# Reading an antibody interface on a TusA family sulfurtransferase

The surface this antibody covers on its target, a TusA family sulfurtransferase, runs along an exposed strand edge and onto the neighboring helices and loops. It offers backbone groups for hydrogen bonding, a small hydrophobic patch, several acidic side chains and a helix bearing lysine and arginine.

Target sequence: MSHADWEDVVDSPEELDDETAESLLEGAAAVQDMTGEVCPYPQIEAKKAIQRLESGDLLVQETDHVPSTENVPKSVEGEAEAQVWRSGDGLYRIFLRKA

Starting antibody variable domains: VH: EVQLVESGGGLVQPGGSLRLSCAASGFTLSLFYMNWVRQAPGKGLEWVGEIQDKDNGGTTHYAESVKGRFTISRDDSKNSLYLQMNSLKTEDTAVYYCARLPSNDGNYLIILLVKNPWGQGTTVTVSS VL: DIVMTQTPLSLSVTPGQPASISCKSSQSLLYRYGFTGLNWVLQKPGQSPQRLIYEVKKRDSGVPDRFSGSGSGTDFTLKISRVEAEDVGVYYCMQSKSYPTFGQGTKLEIK

Folding the sequences together gives this model.
């Protein structure tokens, strides 16, 4: 399946403002640094980390890989809800709350 | 409910060996860093060592006081953690706890802030 | 290893009075994303240790709000605004920035 086929399915997750993002980070149950990684590792590692959490817990994944801001939320759809924050130049935080 | 239960403590002479067990229930032990912590009679808590989660290859680390004498291992099929203690000394006399403590190390620098259950402890006495 | 130093090592308090415990680390406990790996653990008489506070000031579930943590870098404090009988035990600070290490413990007793 080509990269183009999945784009028909998923829009970008909602981006957060700075105040909300800092509040979410304060409440995180886990933080995961995926900077420097590309598909499929951010998705794989997010799913593994979600397994370590309880319902309502928040995972924060750091990434500098733009496709991960869409692919990671999609990969855990049904298991977690996602919101995305641009945390710096080329840096993103993906906030995943386990269902 | 998350539980940890230690067993295998007892009386042993200096120079002897003993193997402690820690059975986990309510969570998959191999997904987490696991630790041994000990408490000598009337003394404070002392970290003994860790074993990292399965995805990090189960790498072990030890306090200097036990390095080379103690070995931590895990059996995923039994959801159990072990501490092999060799060349025991009188200063190893303590209650030994297994615990899930916060971790900030791994392939992807994960920081886990989840609950930190402790077992009830098992007593090791090293005496002539 | 990161050395954790607690003061005082023993504390005797009249019920209803405040208590304060200091913990100092041999190096900064600050690490990535603004996290600080400082925890407070309580061991009540005859019981296993239990975490009270993580990340300097965050209370674990079921911990009363009379317990508060503060500090940054290398200097940390646990305060109990009004000591109650069930608060007796030994309080440890523990760092989790690196391989865990504990302070010496502070024994809290009721006068």
């Amino acid at each position: 399946m080509s990269h183009a086929d999945w784009e028909d399915v998923v829009d970008s997750p909602e981006e957060l403002d700075d105040e909300t993002a800092e509040s979410l980070l304060e409440g995180a149950a886990a933080v995961q640094d995926m900077t420097g990684e590309v598909c499929p590792y951010p998705q794989i590692e997010a799913k593994k980390a979600i397994q370590r959490l309880e319902s309502g817990d928040l995972l924060v994944q750091e990434t500098d890989h733009v496709p991960s801001t869409e692919n990671v939320p999609k990969s855990v759809e049904g298991e977690a809800e996602a919101q995305v924050w641009r945390s710096g130049d080329g840096l993103y935080r993906i906030f995943l709350r386990k269902a | 409910e998350v539980q940890l239960v230690e067993s295998g403590g007892g009386l042993v002479q200096p120079g002897g060996s003993l193997r402690l067990s820690c059975a986990a229930s309510g969570f998959t032990l191999s997904l987490f860093y696991m630790n041994w912590v000990r408490q000598a009679p009337g003394k404070g808590l002392e970290w003994v060592g860790e074993i990292q989660d399965k995805d990090n290859g189960g790498t072990t680390h030890y306090a200097e006081s036990v390095k080379g004498r103690f070995t931590i291992s895990r059996d995923d099929s039994k959801n159990s953690l072990y501490l092999q203690m060799n060349s025991l000394k009188t200063e190893d006399t303590a209650v030994y706890y297994c615990a899930r403590l916060p971790s900030n190390d791994g392939n992807y620098l994960i920081i886990l802030l989840v609950k930190n259950p402790w077992g009830q402890g098992t007593t090791v006495t090293v005496s002539s | 290893d990161i050395v954790m130093t607690q003061t005082p090592l023993s504390l005797s308090v009249t019920p209803g009075q405040p208590a304060s415990i200091s913990c100092k680390s041999s190096q900064s406990l600050l690490y990535r994303y603004g996290f600080t790996g400082l925890n407070w653990v309580l061991q009540k008489p005859g019981q296993s240790p239990q975490r009270l506070i993580y990340e300097v000031k965050k209370r674990d579930s079921g911990v009363p709000d009379r317990f508060s943590g503060s500090g940054s870098g290398t200097d940390f404090t646990l305060k109990i605004s009004r000591v109650e009988a069930e608060d007796v035990g030994v309080y440890y600070c523990m760092q989790s920035k690196s391989y865990p290490t504990f302070g010496q413990g502070t024994k809290l007793e009721i006068k």

Every structure here is predicted, and each binding verdict is computed from those structures rather than measured. Heavy and light chain residues carry the prefixes H: and L:, while target residues have none. Numbering is sequential along each chain.

Each candidate makes one or two swaps in the reference, meaning the best design so far, and is compared with it.

## 1. H:I111→E

H:I111→E is predicted to impair binding severely. The isoleucine, in the third heavy-chain loop (CDR-H3), forms a backbone hydrogen bond with V31. With glutamate, the model cannot place the antibody reliably. A charge may be poorly tolerated so close to the strand edge.

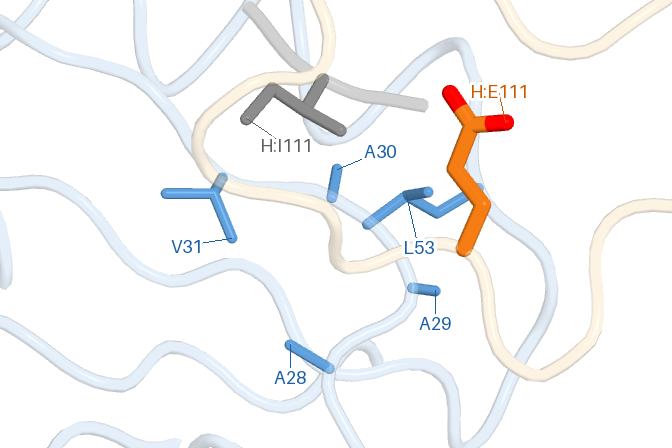
H:I111→E laid onto the earlier pose near A29, A30 and V31, with the old side chain gray, the new one orange and target residues blue. Here and below, any dashes link polar atoms that lie close in one sampled model; only those that persist from model to model count as bonds in the text.

## 2. H:L31→D

Predicted binding is reduced by H:L31→D in CDR-H1. Aspartate keeps the backbone hydrogen bond to R52 and also rests against that residue, but H:D55 loses its close fit with K48. Placing an acid near arginine is apparently no guarantee of a benefit.

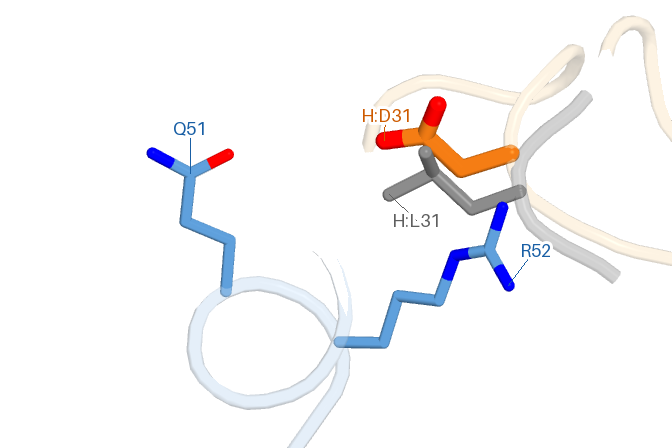
H:L31→D beside Q51 and R52.

## 3. H:Y108→A

With H:Y108→A in CDR-H3, predicted binding is essentially unchanged. Alanine gives up the ring's contacts with M34, E37 and E45 while keeping the backbone hydrogen bond to D33. The ring seems to add little overall, and the reference stays as it is.

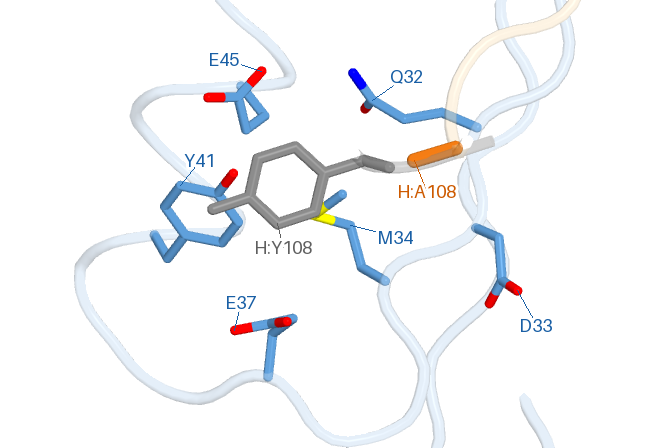
H:Y108→A with D33, M34, E37 and E45.

## 4. L:K58→H

The L:K58→H candidate is less likely to bind, by the model. This CDR-L2 lysine donates a hydrogen bond to the backbone of E26, whereas histidine only leans against the residue. The shorter, stiffer side chain probably cannot reproduce that bond.

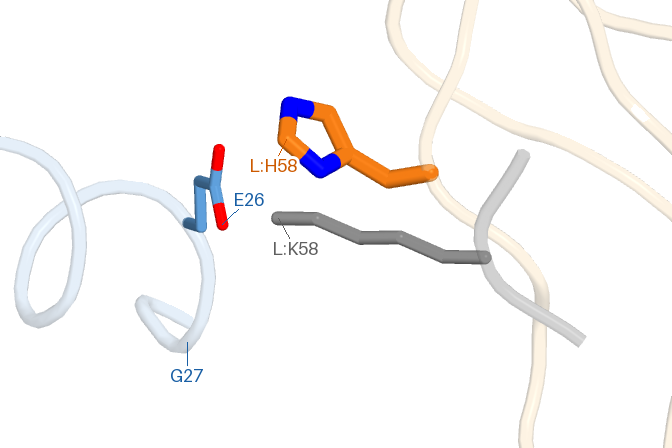
L:K58→H next to E26 and G27.

## 5. L:Y33→E

L:Y33→E leaves predicted binding about level. The CDR-L1 tyrosine lies against V31 and E62, while glutamate finds no lasting contact. Those ring contacts appear dispensable here, but the swap is not adopted.

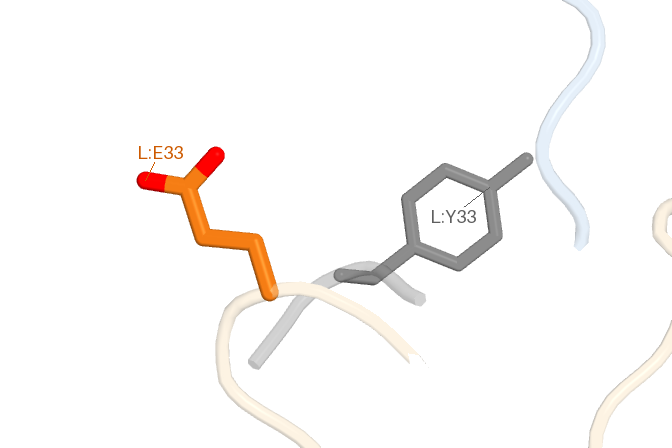
L:Y33→E with the old binder laid onto the new pose and no target residue near enough to draw.

## 6. L:F35→L

Swapping L:F35→L makes little difference to predicted binding. In CDR-L1, phenylalanine touches both L25 and V31. Leucine reaches only V31, and L:Y33 picks up a contact with D33. A smaller hydrophobic residue seems adequate in this setting, though the reference keeps phenylalanine.

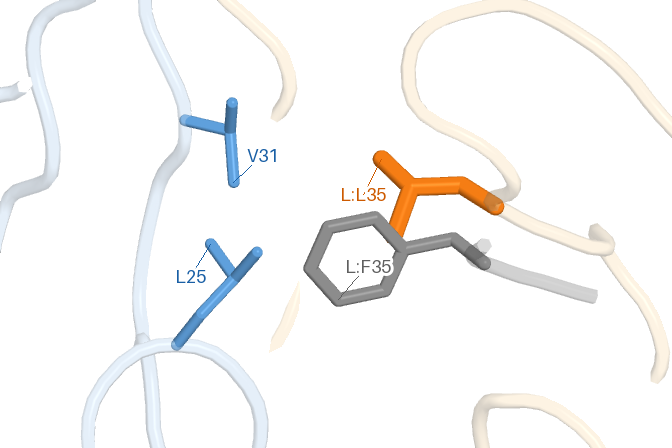
L:F35→L with L25 and V31.

## 7. H:F32→L

H:F32→L is predicted to diminish binding. The CDR-H1 phenylalanine sits against R52, and the leucine variant yields no trustworthy arrangement of the complex. An aromatic face can attract arginine's flat, charged tip, which may be what leucine lacks.

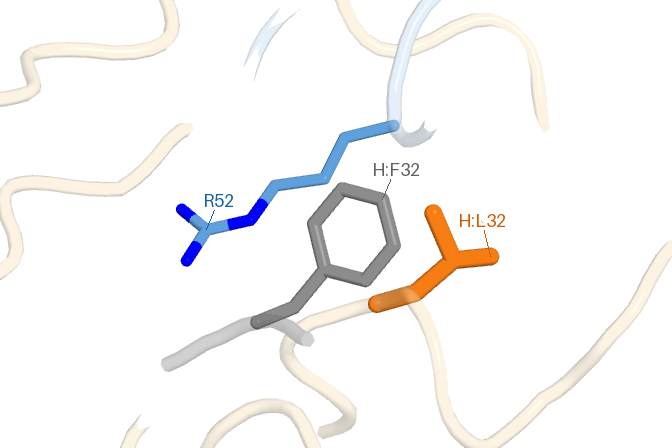
H:F32→L beside R52.

## 8. H:Y108→K

H:Y108→K is predicted to improve binding. Lysine retains the backbone bond to D33 and sheds the ring's contacts with M34, E37 and E45. Elsewhere, L:R32 settles against D33 and L:K57 forms a salt bridge with E26.

Since alanine made no difference, removing the ring is unlikely to be the whole explanation. Positive charge plausibly suits this acidic neighborhood, even without a salt bridge of its own. This candidate becomes the reference.

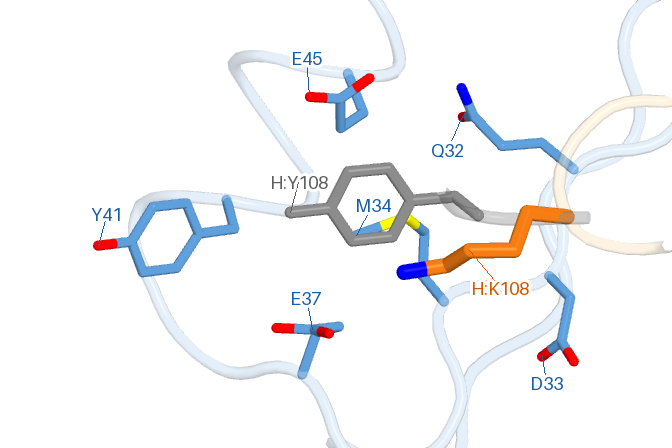
H:Y108→K among D33, M34, E37 and E45.

## 9. H:I111→L

Predicted binding is improved by H:I111→L. In the current reference, isoleucine only grazes A29, A30 and R52. Leucine makes fuller contact with R52, although H:L113 no longer nestles against A29. Moving the branch point outward may give a better fit while preserving the hydrophobic character that glutamate lacks. The swap carries forward.

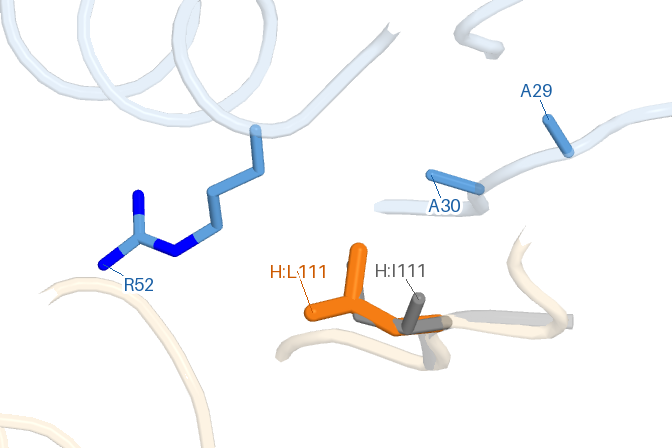
H:I111→L near A29, A30 and R52.

## 10. H:L109→I and L:F35→L

Together, H:L109→I and L:F35→L sharply reduce predicted binding. H:L109 in CDR-H3 fits against Q32 and R52, which isoleucine merely brushes, and the light-chain swap loses contact with V31. The H:D55 salt bridge to R52 and the L:Y33 hydrogen bond to E62 also disappear.

L:F35→L is tolerated in candidate 6, but that is a different background, so neither swap can take the blame alone.

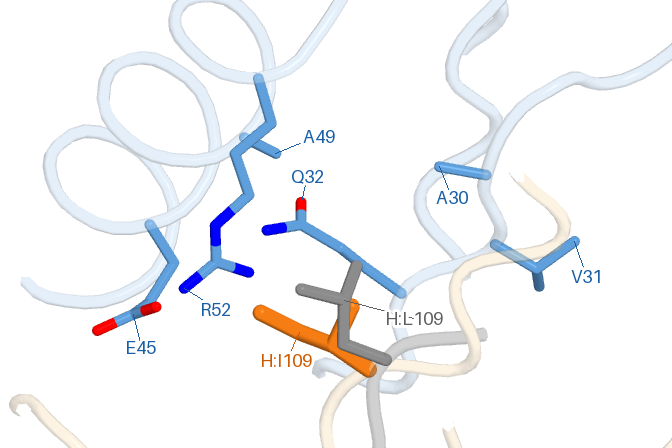
H:L109→I with V31, Q32, A49 and R52.

## 11. H:F32→L and H:V114→A

The candidate combining H:F32→L and H:V114→A is much less likely to bind, by the model. Leucine scarcely reaches R52, and alanine in CDR-H3 loses valine's faint touch on D57. H:K108 gains a salt bridge to E37, but H:L31 leaves Q51 and L:Y33 loses its hydrogen bond to E62. The result agrees with candidate 7, though each swap's share is unknown.

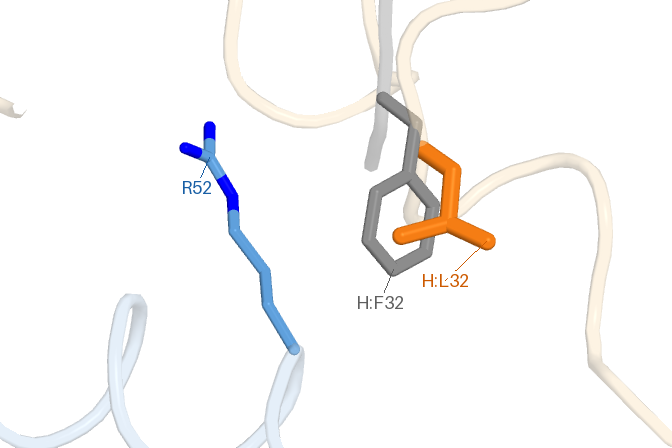
H:F32→L shown with R52.

## 12. H:L31→N

H:L31→N is predicted to impair binding greatly. Leucine contacts Q51 and makes a backbone hydrogen bond to R52, whereas asparagine simply lies against R52. H:L111 also parts from R52, and L:Y33 from E62. New contacts from H:K108 to M34 and E37, and from L:Y33 to D33, apparently fail to compensate.

Both aspartate and neutral asparagine fare worse than leucine, suggesting a preference for a hydrophobic side chain.

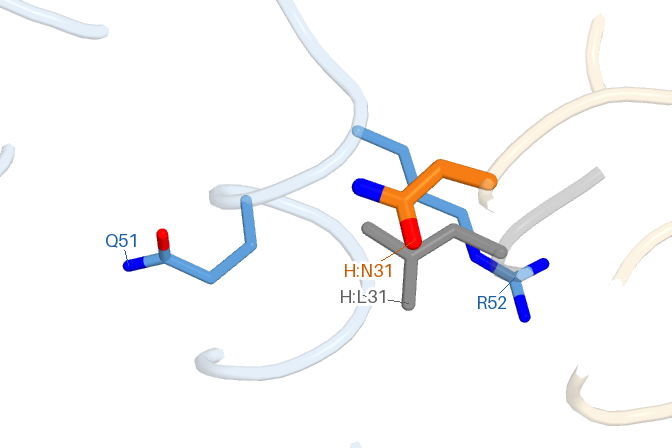
H:L31→N beside Q51 and R52.

## 13. H:L113→G

H:L113→G is predicted to boost binding. This CDR-H3 position keeps its backbone hydrogen bond to A29, and the gains lie elsewhere: H:K108 forms a salt bridge with E37, H:L109 reaches A49 and L:F35 meets L25. Glycine's flexibility may let the loop seat more comfortably. The candidate takes over as the reference.

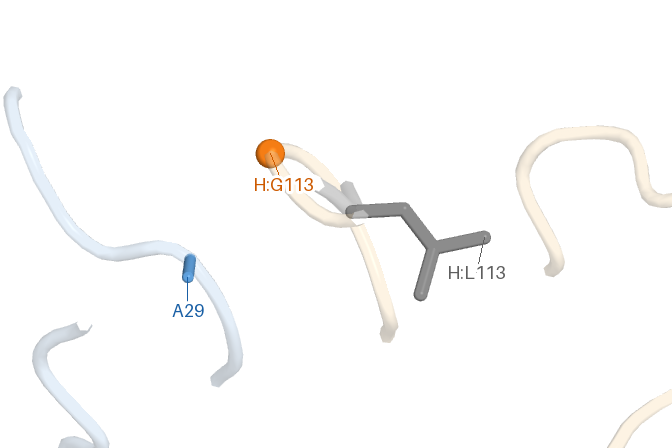
H:L113→G next to A29.

## 14. H:S103→N and L:K57→S

With H:S103→N and L:K57→S, predicted binding is improved. Neither serine nor asparagine at the CDR-H3 position holds a steady target contact, and the CDR-L2 swap removes a salt bridge to E26. The contacts do not explain the gain, and neither swap is tested alone. Both enter the reference.

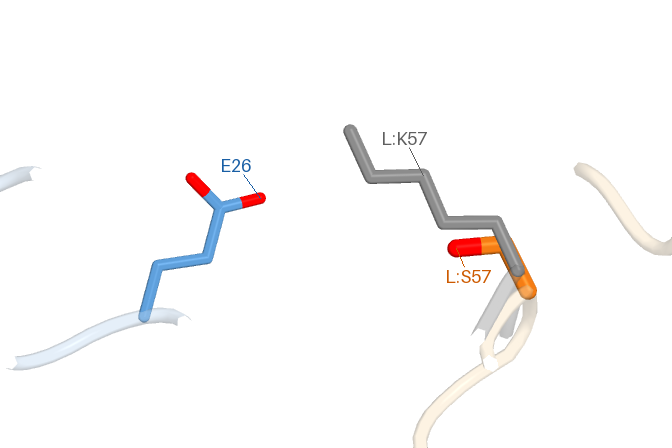
L:K57→S with E26.

## 15. H:K108→Y

H:K108→Y strongly diminishes predicted binding. Tyrosine keeps the backbone bond to D33, touches M34, E37 and E45, and replaces the E37 salt bridge with a hydrogen bond. L:Y33 gains contact with D33, but L:R32 loses its salt bridge there, and H:L31 and H:L109 lose their snug fit against R52. As in candidate 8, charge seems to matter more at this position than contact area.

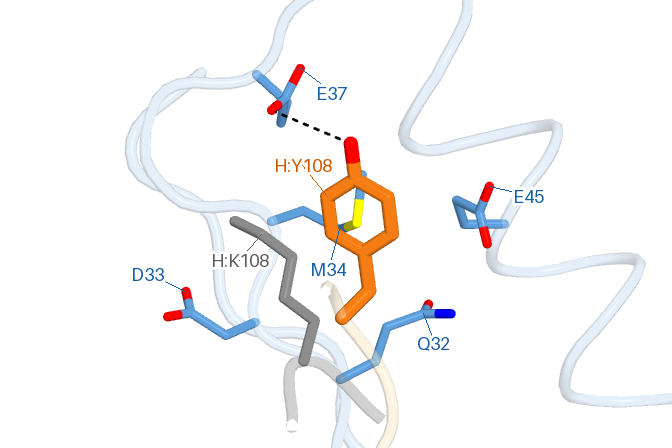
H:K108→Y among D33, M34, E37 and E45.

## 16. H:L112→W

Predicted binding falls steeply with H:L112→W in CDR-H3. The backbone bond to A29 survives and tryptophan adds a contact with V31, but H:L109 comes away from R52. The bulky ring may shift the loop at its neighbor's expense.

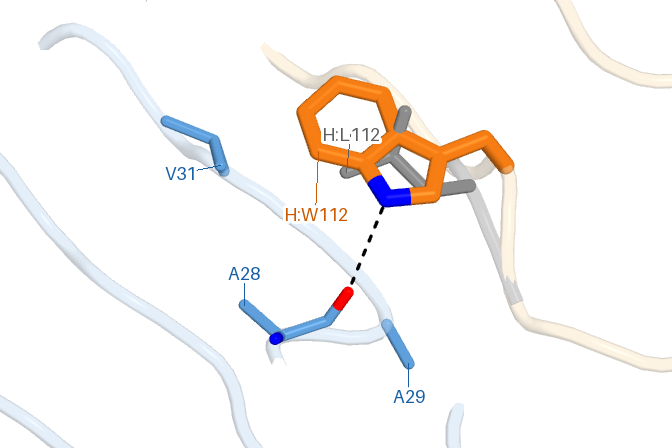
H:L112→W near A28, A29 and V31.

## 17. H:K108→Y and H:L109→Q

Pairing H:K108→Y with H:L109→Q is predicted to impair binding severely. Tyrosine keeps the backbone bond and lies against D33, M34 and E45, but the E37 salt bridge is gone. Glutamine hydrogen-bonds to Q32 and R52 while giving up leucine's packing against A49 and R52. H:L31 loses its packing against Q51 and R52, and H:D55 its salt bridge to R52.

The tyrosine swap causes a large predicted loss by itself, so glutamine's effect remains unresolved.

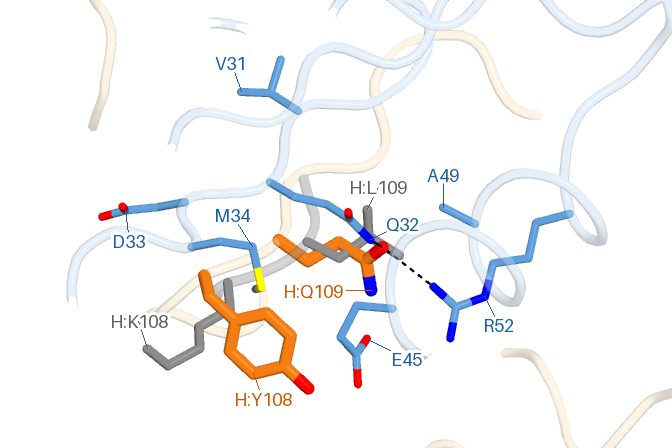
H:L109→Q and H:K108→Y with Q32, D33, M34, E45, A49 and R52.

## The final design and what the target favors

Candidate 14 is the overall best, with predicted binding far better than the start's. It carries H:S103→N, H:Y108→K, H:I111→L, H:L113→G and L:K57→S, and its interface is modelled with confidence.

Final sequence: VH: EVQLVESGGGLVQPGGSLRLSCAASGFTLSLFYMNWVRQAPGKGLEWVGEIQDKDNGGTTHYAESVKGRFTISRDDSKNSLYLQMNSLKTEDTAVYYCARLPNNDGNKLILLGVKNPWGQGTTVTVSS VL: DIVMTQTPLSLSVTPGQPASISCKSSQSLLYRYGFTGLNWVLQKPGQSPQRLIYEVSKRDSGVPDRFSGSGSGTDFTLKISRVEAEDVGVYYCMQSKSYPTFGQGTKLEIK

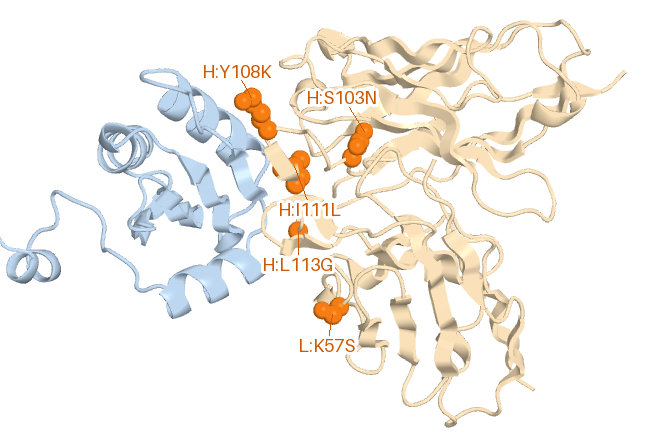
The whole final complex, with the target pale blue, the binder pale orange and side chains that differ from the start as orange spheres.

The predictions favor a CDR-H3 that pairs its backbone with the target's strand edge: H:K108 with D33, H:I110 with V31, and H:L112 and H:G113 with A29. Along this stretch they prefer lysine at H:108 facing E37, leucine at H:111 and H:112, and glycine at H:113.

On the helix, they favor surrounding R52 with hydrophobic H:L31 and H:L109, aromatic H:F32, and acidic H:D53 and H:D55, the last also bridging to K48. Further salt bridges join H:K115 to E54 and L:R32 to D33, while L:K58 bonds to the backbone of E26. L:Y33 and L:F35 cover V31, though each tolerates a swap in the starting design.

The predictions argue against small polar residues at H:31, leucine at H:32, tyrosine in place of H:K108, glutamate at H:111, tryptophan at H:112 and histidine at L:58. Replacing H:L109 also looks risky, although that evidence comes only from paired swaps.